The target was dihydrofolate reductase from Verrucomicrobiota, an enzyme that reduces dihydrofolate to tetrahydrofolate. The site lay where several of its surface loops meet the ends of helices, and the binder was a 118-residue nanobody.

Target sequence: MKAIVAIAENRIIGYRGGIPWKLPEDLRFFREITWGTTVIMGRKTYDSIGHPLPGRLNVVLTRKRFKAAGDGVLCFSDLKAAVRLCKQAEKKGGREVFVVGGACIYQALLPFCSEILITHVKGYDSLEGDTFFPPFEKEFSTKAFIRENRQMRIIRYLRGACQR

Starting nanobody: QVQLQESGGGLVQPGGSLRLSCIASGRTFSIFAMGWFRQVPGKERTFVSGILFGFGLIYYVNSVKGRFTISRDRAKNTVYLQMNSLKPEDTAVYYCAARSRRYLGPYWGQGTQVTVSS

Co-folded model of the target and the binder:
Amino acid sequence: MKAIVAIAENRIIGYRGGIPWKLPEDLRFFREITWGTTVIMGRKTYDSIGHPLPGRLNVVLTRKRFKAAGDGVLCFSDLKAAVRLCKQAEKKGGREVFVVGGACIYQALLPFCSEILITHVKGYDSLEGDTFFPPFEKEFSTKAFIRENRQMRIIRYLRGACQR
Amino acid sequence: QVQLQESGGGLVQPGGSLRLSCIASGRTFSIFAMGWFRQVPGKERTFVSGILFGFGLIYYVNSVKGRFTISRDRAKNTVYLQMNSLKPEDTAVYYCAARSRRYLGPYWGQGTQVTVSS
């Protein structure tokens, strides 16, 4: 299981239900990395996208009644059931699972992730934020560079090799 | 690594049909998804159809549902896209794509042109 996220300084991922940056290359990276996989998200993130992500199995965590099930969308109220499905999918098909947000879902599922794909957004050092990605640097200490441009740097973070 | 080779593009009249093929070679045992994207000049590449291996899940973008059929010949490491009832808006370069456990991003073919014009 992997997480994928764009963050500004201080792990900001949002403010008042939105973000101020527009990153066409990050959106392209996200689409190319996650297609053919299972994506897992919270209800607010699904609603913000406005439609099922095409070419992916969409797993939505919600305790509330949800009418959009079907056509590549699975809904779970039980986190453990959703994680069990995702692990089974990885074993049988070798399919990857990506956690795609929001903040509560990242917090709950990060313990199950082996990697984080982080887009570090440039030029927003003074950004005010109310929604954050969980602290990750102590556990995900191994870095691999992916790409960079004037607006962003994408880094792959892996758990350290030794757990003592 | 994985190499992809597309074929079957061409010129066809509206309402016509084409069948695209994509053969995978190299480390094909690690492939967990194959599919098709298309690109119109000046726009980004967009998803058309895909097969997620393991559970055999098949996906289509809404604009092609009922007209396009994706299939797989496991023995030949080949994925097909049967395109029926073609419309001018289906005109694009069609790319085969594959996902592998050993590679973070997708593998891409070189593309095949599909042109729907009278």

Residues are numbered sequentially along each chain, rather than by an antibody scheme. All structures and binding effects described here were computed, not measured.

In the starting model, target W35 lay against the nanobody's framework, CDR1 and CDR3. CDR1 and CDR2 reached target R95, while CDR2 and the framework covered the loop around target G55. Each trial made one substitution in the parent sequence, meaning the best design up to that point.

The first trial made L52I in CDR2, where leucine rested against target G36 and R95. Our model suggested that the substitution hindered recognition of the target, and it was dropped. Isoleucine kept both contacts and added target R56, but a salt bridge between binder E44 and target R31 disappeared. Branching closer to the backbone may have shifted how the nanobody sat.

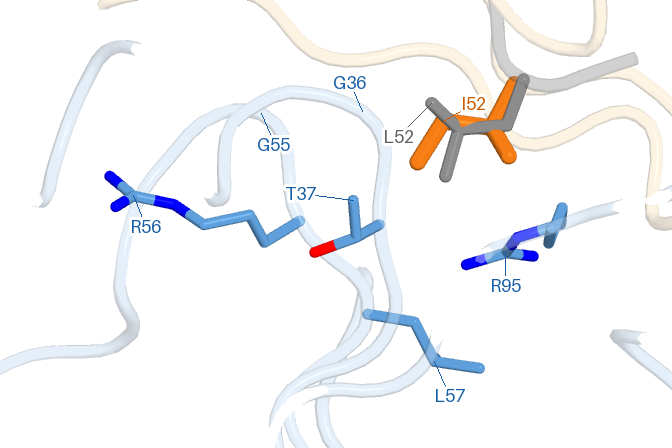
L52I, with the old side chain in gray, the new one in orange, and target residues including G36, R56 and R95 in blue. Throughout, dashed lines are the polar contacts of just the one model drawn; the text follows the consensus of the predictions, so the two can differ.

Next came G35R, at a CDR1 glycine that only grazed target W35. Benchmarked against the parent sequence, the variant ranked far lower for predicted binding and was discarded. The model could not place it reliably on the target. A likely explanation is that a long, charged side chain found no room beside the tryptophan.

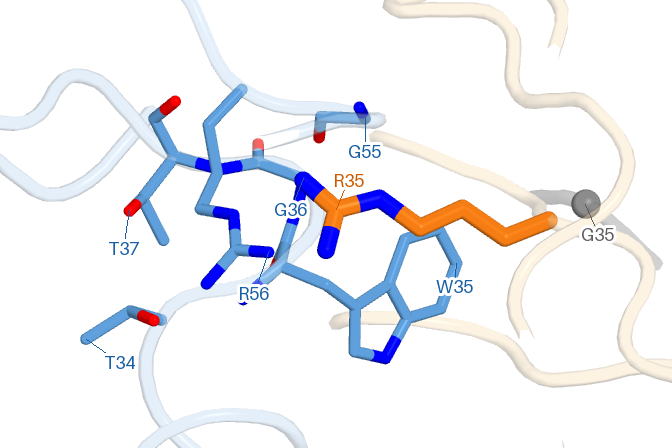
G35R laid onto the parent's pose, near target T34, W35 and G36.

P106E replaced a CDR3 proline that lay against target E32. When it was introduced, the prediction was much looser binding, so proline stayed. No dependable bound arrangement emerged. Glutamate would have brought one negative charge close to another, and removing the proline ring may also have relaxed the shape of the loop.

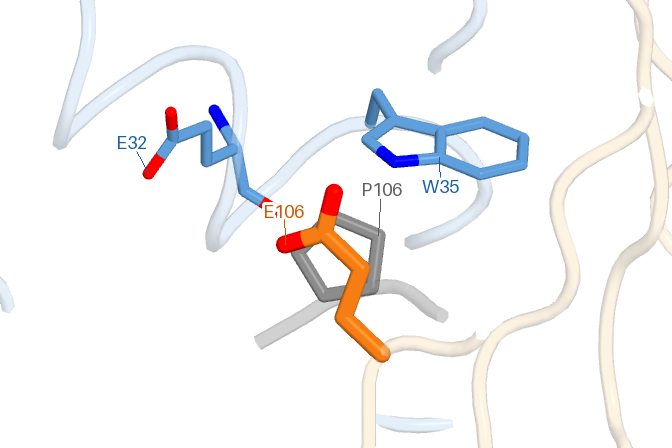
P106E beside target E32 and W35.

A33Y enlarged a CDR1 alanine that touched target W35 and G36. The computed consequence was greatly weakened binding, and the parent sequence stood. The variant's position on the target was uncertain. Because alanine already reached this loop, an aromatic ring was probably too large for the space.

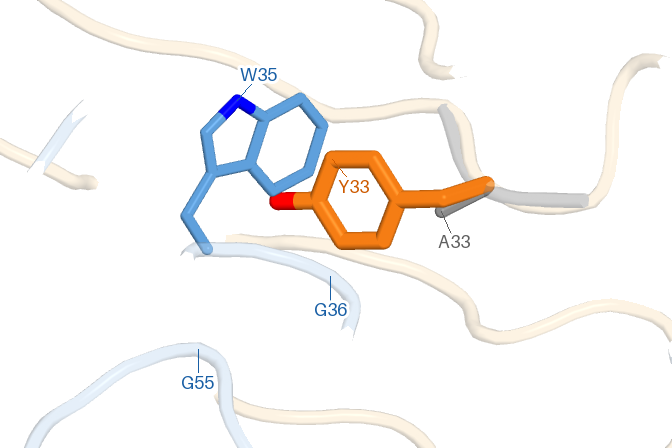
A33Y superimposed on the parent's pose, with target W35, G36 and G55.

F55Y added a hydroxyl to a CDR2 ring that contacted target A89 and R95. According to the prediction, the binder became neither better nor worse at holding the target, and phenylalanine was retained. Tyrosine preserved both contacts and also reached target L57, suggesting that the hydroxyl fitted but contributed little.

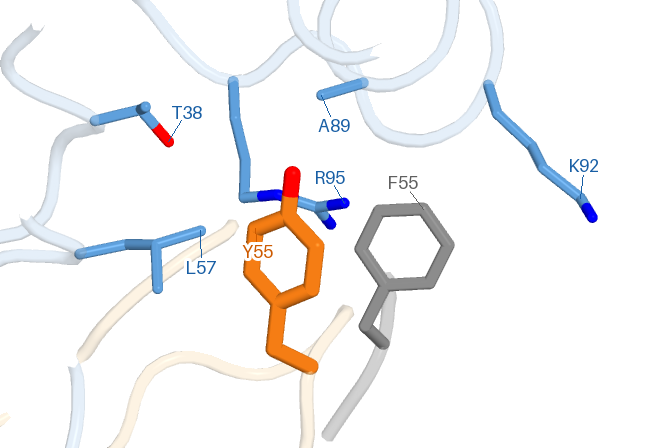
F55Y among target L57, A89, K92 and R95.

Y59R changed the CDR2 tyrosine lying across target G55, R56 and G72. Our model suggested that this severely hindered recognition, and it was not kept. The variant yielded no trustworthy complex. Arginine removed an aromatic surface and would have placed positive charge near target R56, and either change could have been responsible.

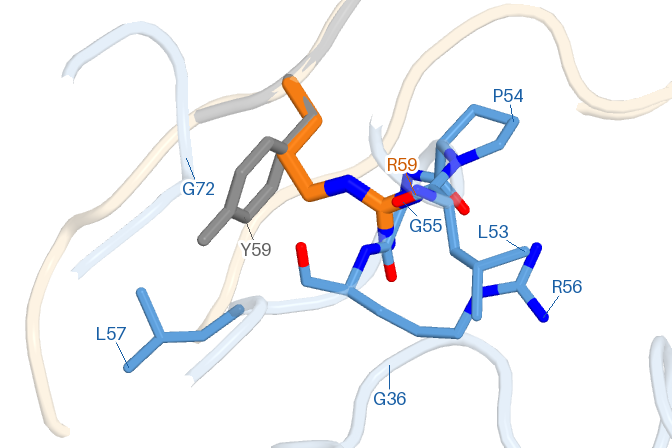
Y59R laid onto the parent's pose, near target G55, R56 and G72.

F32Y altered a CDR1 phenylalanine nestled against target T37, G94, R95 and E96. Benchmarked against the parent sequence, the variant ranked higher for predicted binding and became the new parent. The ring kept the same neighbors, while binder R45 gained a salt bridge to target E32 and binder L104 reached target K2. A hydroxyl plausibly suited these polar surroundings, although it made no hydrogen bond to the target in this model.

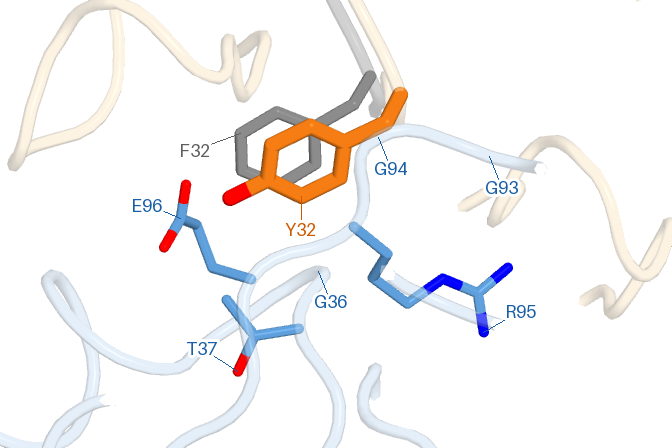
F32Y with target T37, G94, R95 and E96.

With Y32 in place, L52E put an acid where leucine now touched target G36, R56 and L57. Introducing it gave tighter predicted binding, and the parent sequence became F32Y/L52E. Glutamate lay against target R95 and formed a salt bridge with it, the likeliest source of the gain.

Other contacts shifted as well. Binder Y32 gained a hydrogen bond to target E96, binder F55 met target K92, and the L57 residues of the two chains came together. Binder R45 lost its salt bridge, and binder Y59 lost both its contact with target G72 and a hydrogen bond to the backbone of target R56. A single substitution can thus be judged only together with its effects on the rest of the interface.

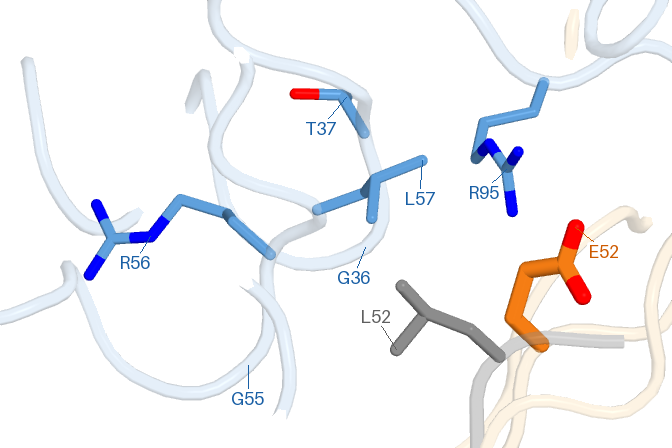
L52E near target G36, R56, L57 and R95.

R101E reversed the charge of a CDR3 arginine that leaned on target G94. The modelled consequence was weakened binding, so arginine remained. Glutamate scarcely reached that glycine. Its shorter side chain probably gave up useful contact, and its charge may have been unwelcome near target E96.

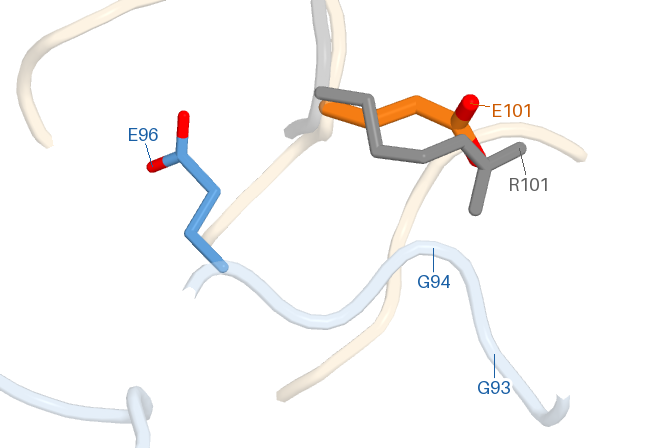
R101E beside target G93, G94 and E96.

L104V shortened a CDR3 leucine in contact with target I33 and L117. According to the prediction, it made the binder worse at holding the target, and it was set aside. Valine kept target L117 and met R156, but lost I33. Although binder R99 picked up contact with that isoleucine, leucine's longer reach seemed better suited to spanning the hydrophobic patch.

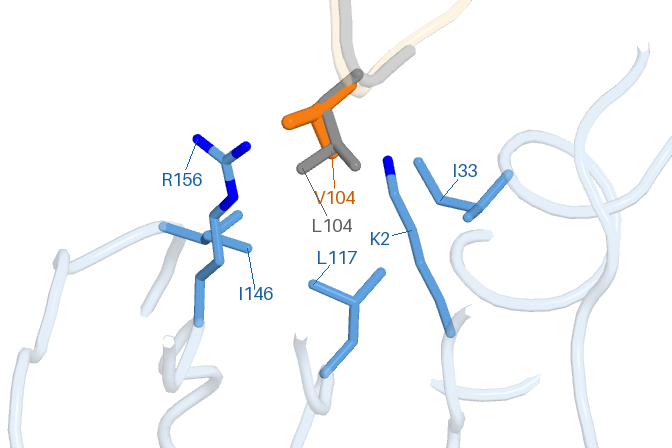
L104V with target I33, L117 and R156.

R99K exchanged one basic residue for another in CDR3. The arginine lay against target W35, hydrogen-bonded to the backbone of target I33 and W35, and formed a salt bridge with target E96. Our model suggested that recognition was essentially unaffected, and the parent kept arginine. Lysine still contacted the tryptophan and bonded to the backbone of target E32 and I33. It lacked the salt bridge, which therefore appeared dispensable when these other interactions were available.

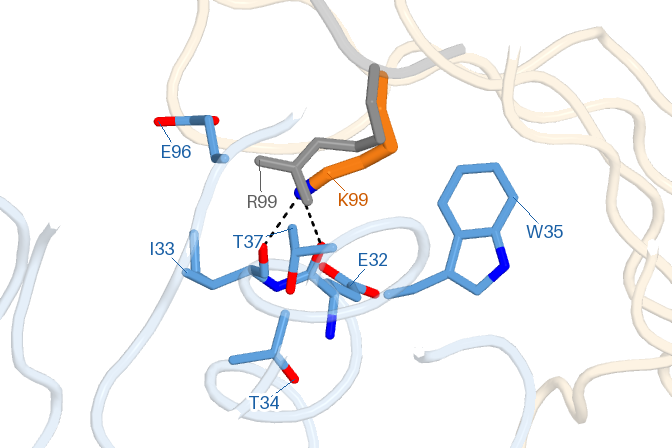
R99K among target E32, I33, W35 and E96.

E52Y put an aromatic ring in place of the glutamate paired with target R95. Benchmarked against the parent sequence, the variant ranked far lower for predicted binding and was rejected. Tyrosine touched target G36, G55 and R95 and hydrogen-bonded to the G55 backbone, but the salt bridge was gone. Binder Y32 also lost target T37, and binder F55 lost target K92. The new contacts apparently could not offset the missing charge and the disturbance to neighbors.

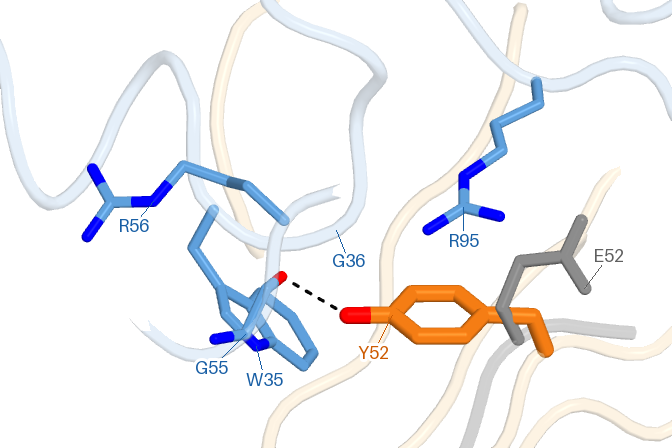
E52Y near target G36, G55 and R95.

R99I placed a branched hydrocarbon where arginine engaged target I33, W35 and E96. Once it was introduced, the model showed much looser binding, and the parent was unchanged. No reliable binding geometry was found. Unlike arginine and lysine, isoleucine has a short, uncharged side chain that cannot donate hydrogen bonds, suggesting that this position needed a long donor able to reach the target's backbone.

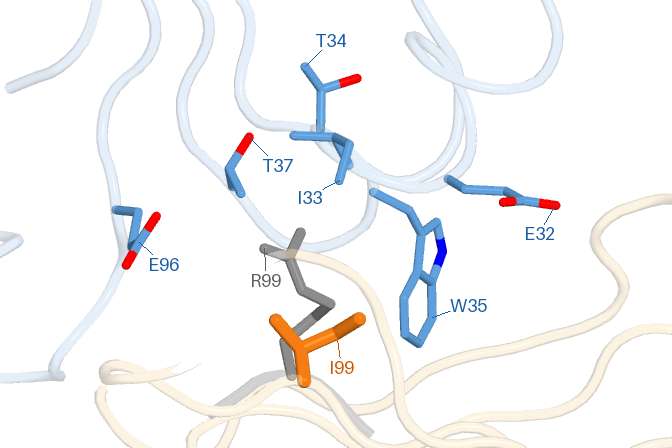
R99I with target I33, W35 and E96.

F55L removed the aromatic ring from a residue that by then rested on target L85, A89 and K92. The predicted consequence was preserved binding, and phenylalanine again stayed. Leucine contacted target R95 instead. Together with F55Y, this suggested a tolerant position where different large, mostly nonpolar side chains could find comparable contacts.

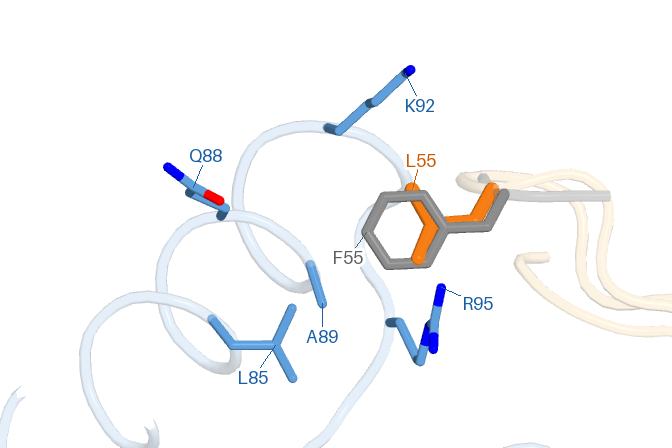
F55L beside target L85, A89, K92 and R95.

A33T added a hydroxyl and a methyl group to an alanine that, in this parent, only brushed target W35 and G36. According to the prediction, it made the binder better at holding the target, and it was carried forward. Threonine settled against both residues and hydrogen-bonded to the G36 backbone, although binder W108 lost contact with target E32. It was probably small enough to fill a gap that tyrosine had overcrowded.

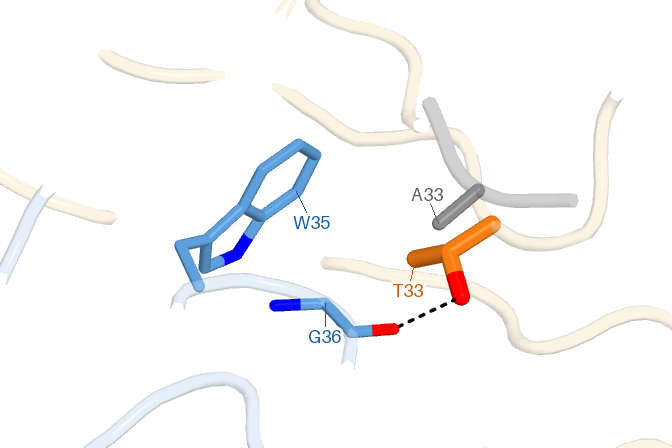
A33T against target W35 and G36.

E52Q replaced the acid with an amide of similar size. In the parent sequence, now F32Y/A33T/L52E, glutamate still touched target R95, though without a modelled salt bridge. Our model suggested that the substitution hindered recognition, so glutamate was kept.

Glutamine retained target R95 and hydrogen-bonded to the backbone of target G36 and T37, while the backbone of binder F53 bonded to target R95. However, binder F55 traded target Q88 and K92 for L57, and binder K65 lost a salt bridge to target D71. Negative charge near target R95 may have helped even without a close ion pair, a reading consistent with every residue tried at binder position 52.

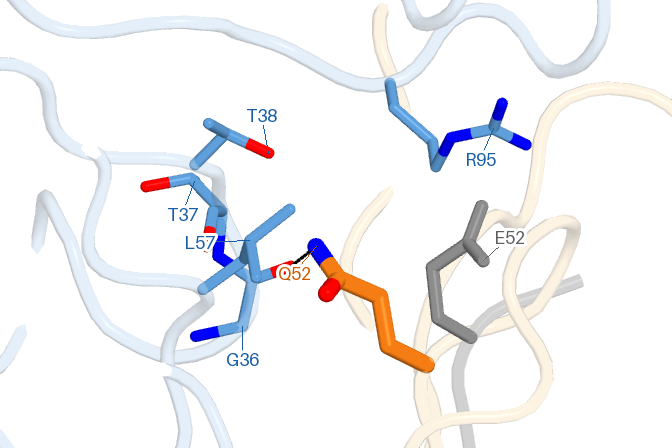
E52Q near target G36, T37 and R95.

The best design overall was F32Y/A33T/L52E. It ranked far above the starting nanobody for predicted binding, and its interface was modelled with confidence.

Final sequence: QVQLQESGGGLVQPGGSLRLSCIASGRTFSIYTMGWFRQVPGKERTFVSGIEFGFGLIYYVNSVKGRFTISRDRAKNTVYLQMNSLKPEDTAVYYCAARSRRYLGPYWGQGTQVTVSS

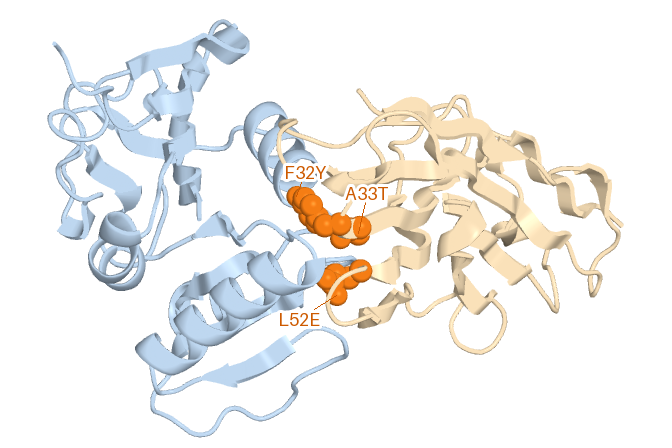
The final complex, with the target in pale blue, the binder in pale orange, and the F32Y/A33T/L52E side chains as orange spheres.

Against this target, the predictions favored a close fit around target W35 and G36, combined with polar complementarity around target R95 and E96. On the binder, that meant a small hydrogen-bonding threonine at 33, tyrosine at 32, negatively charged glutamate at 52, and a long basic residue at 99, either arginine or lysine. Binder F37, F47 and A97 also lined the tryptophan but were never varied.

The predictions further favored keeping the binder's glycine at 35, aromatic tyrosine at 59, arginine at 101, hydrophobic leucine at 104 and proline at 106, although each was compared with only one alternative. Position 55 accepted phenylalanine, tyrosine or leucine. They disfavored bulky residues at 33 and 35, neutral replacements for the glutamate at 52, shorter branched side chains at 99 and 104, and charges placed near like charges on the target.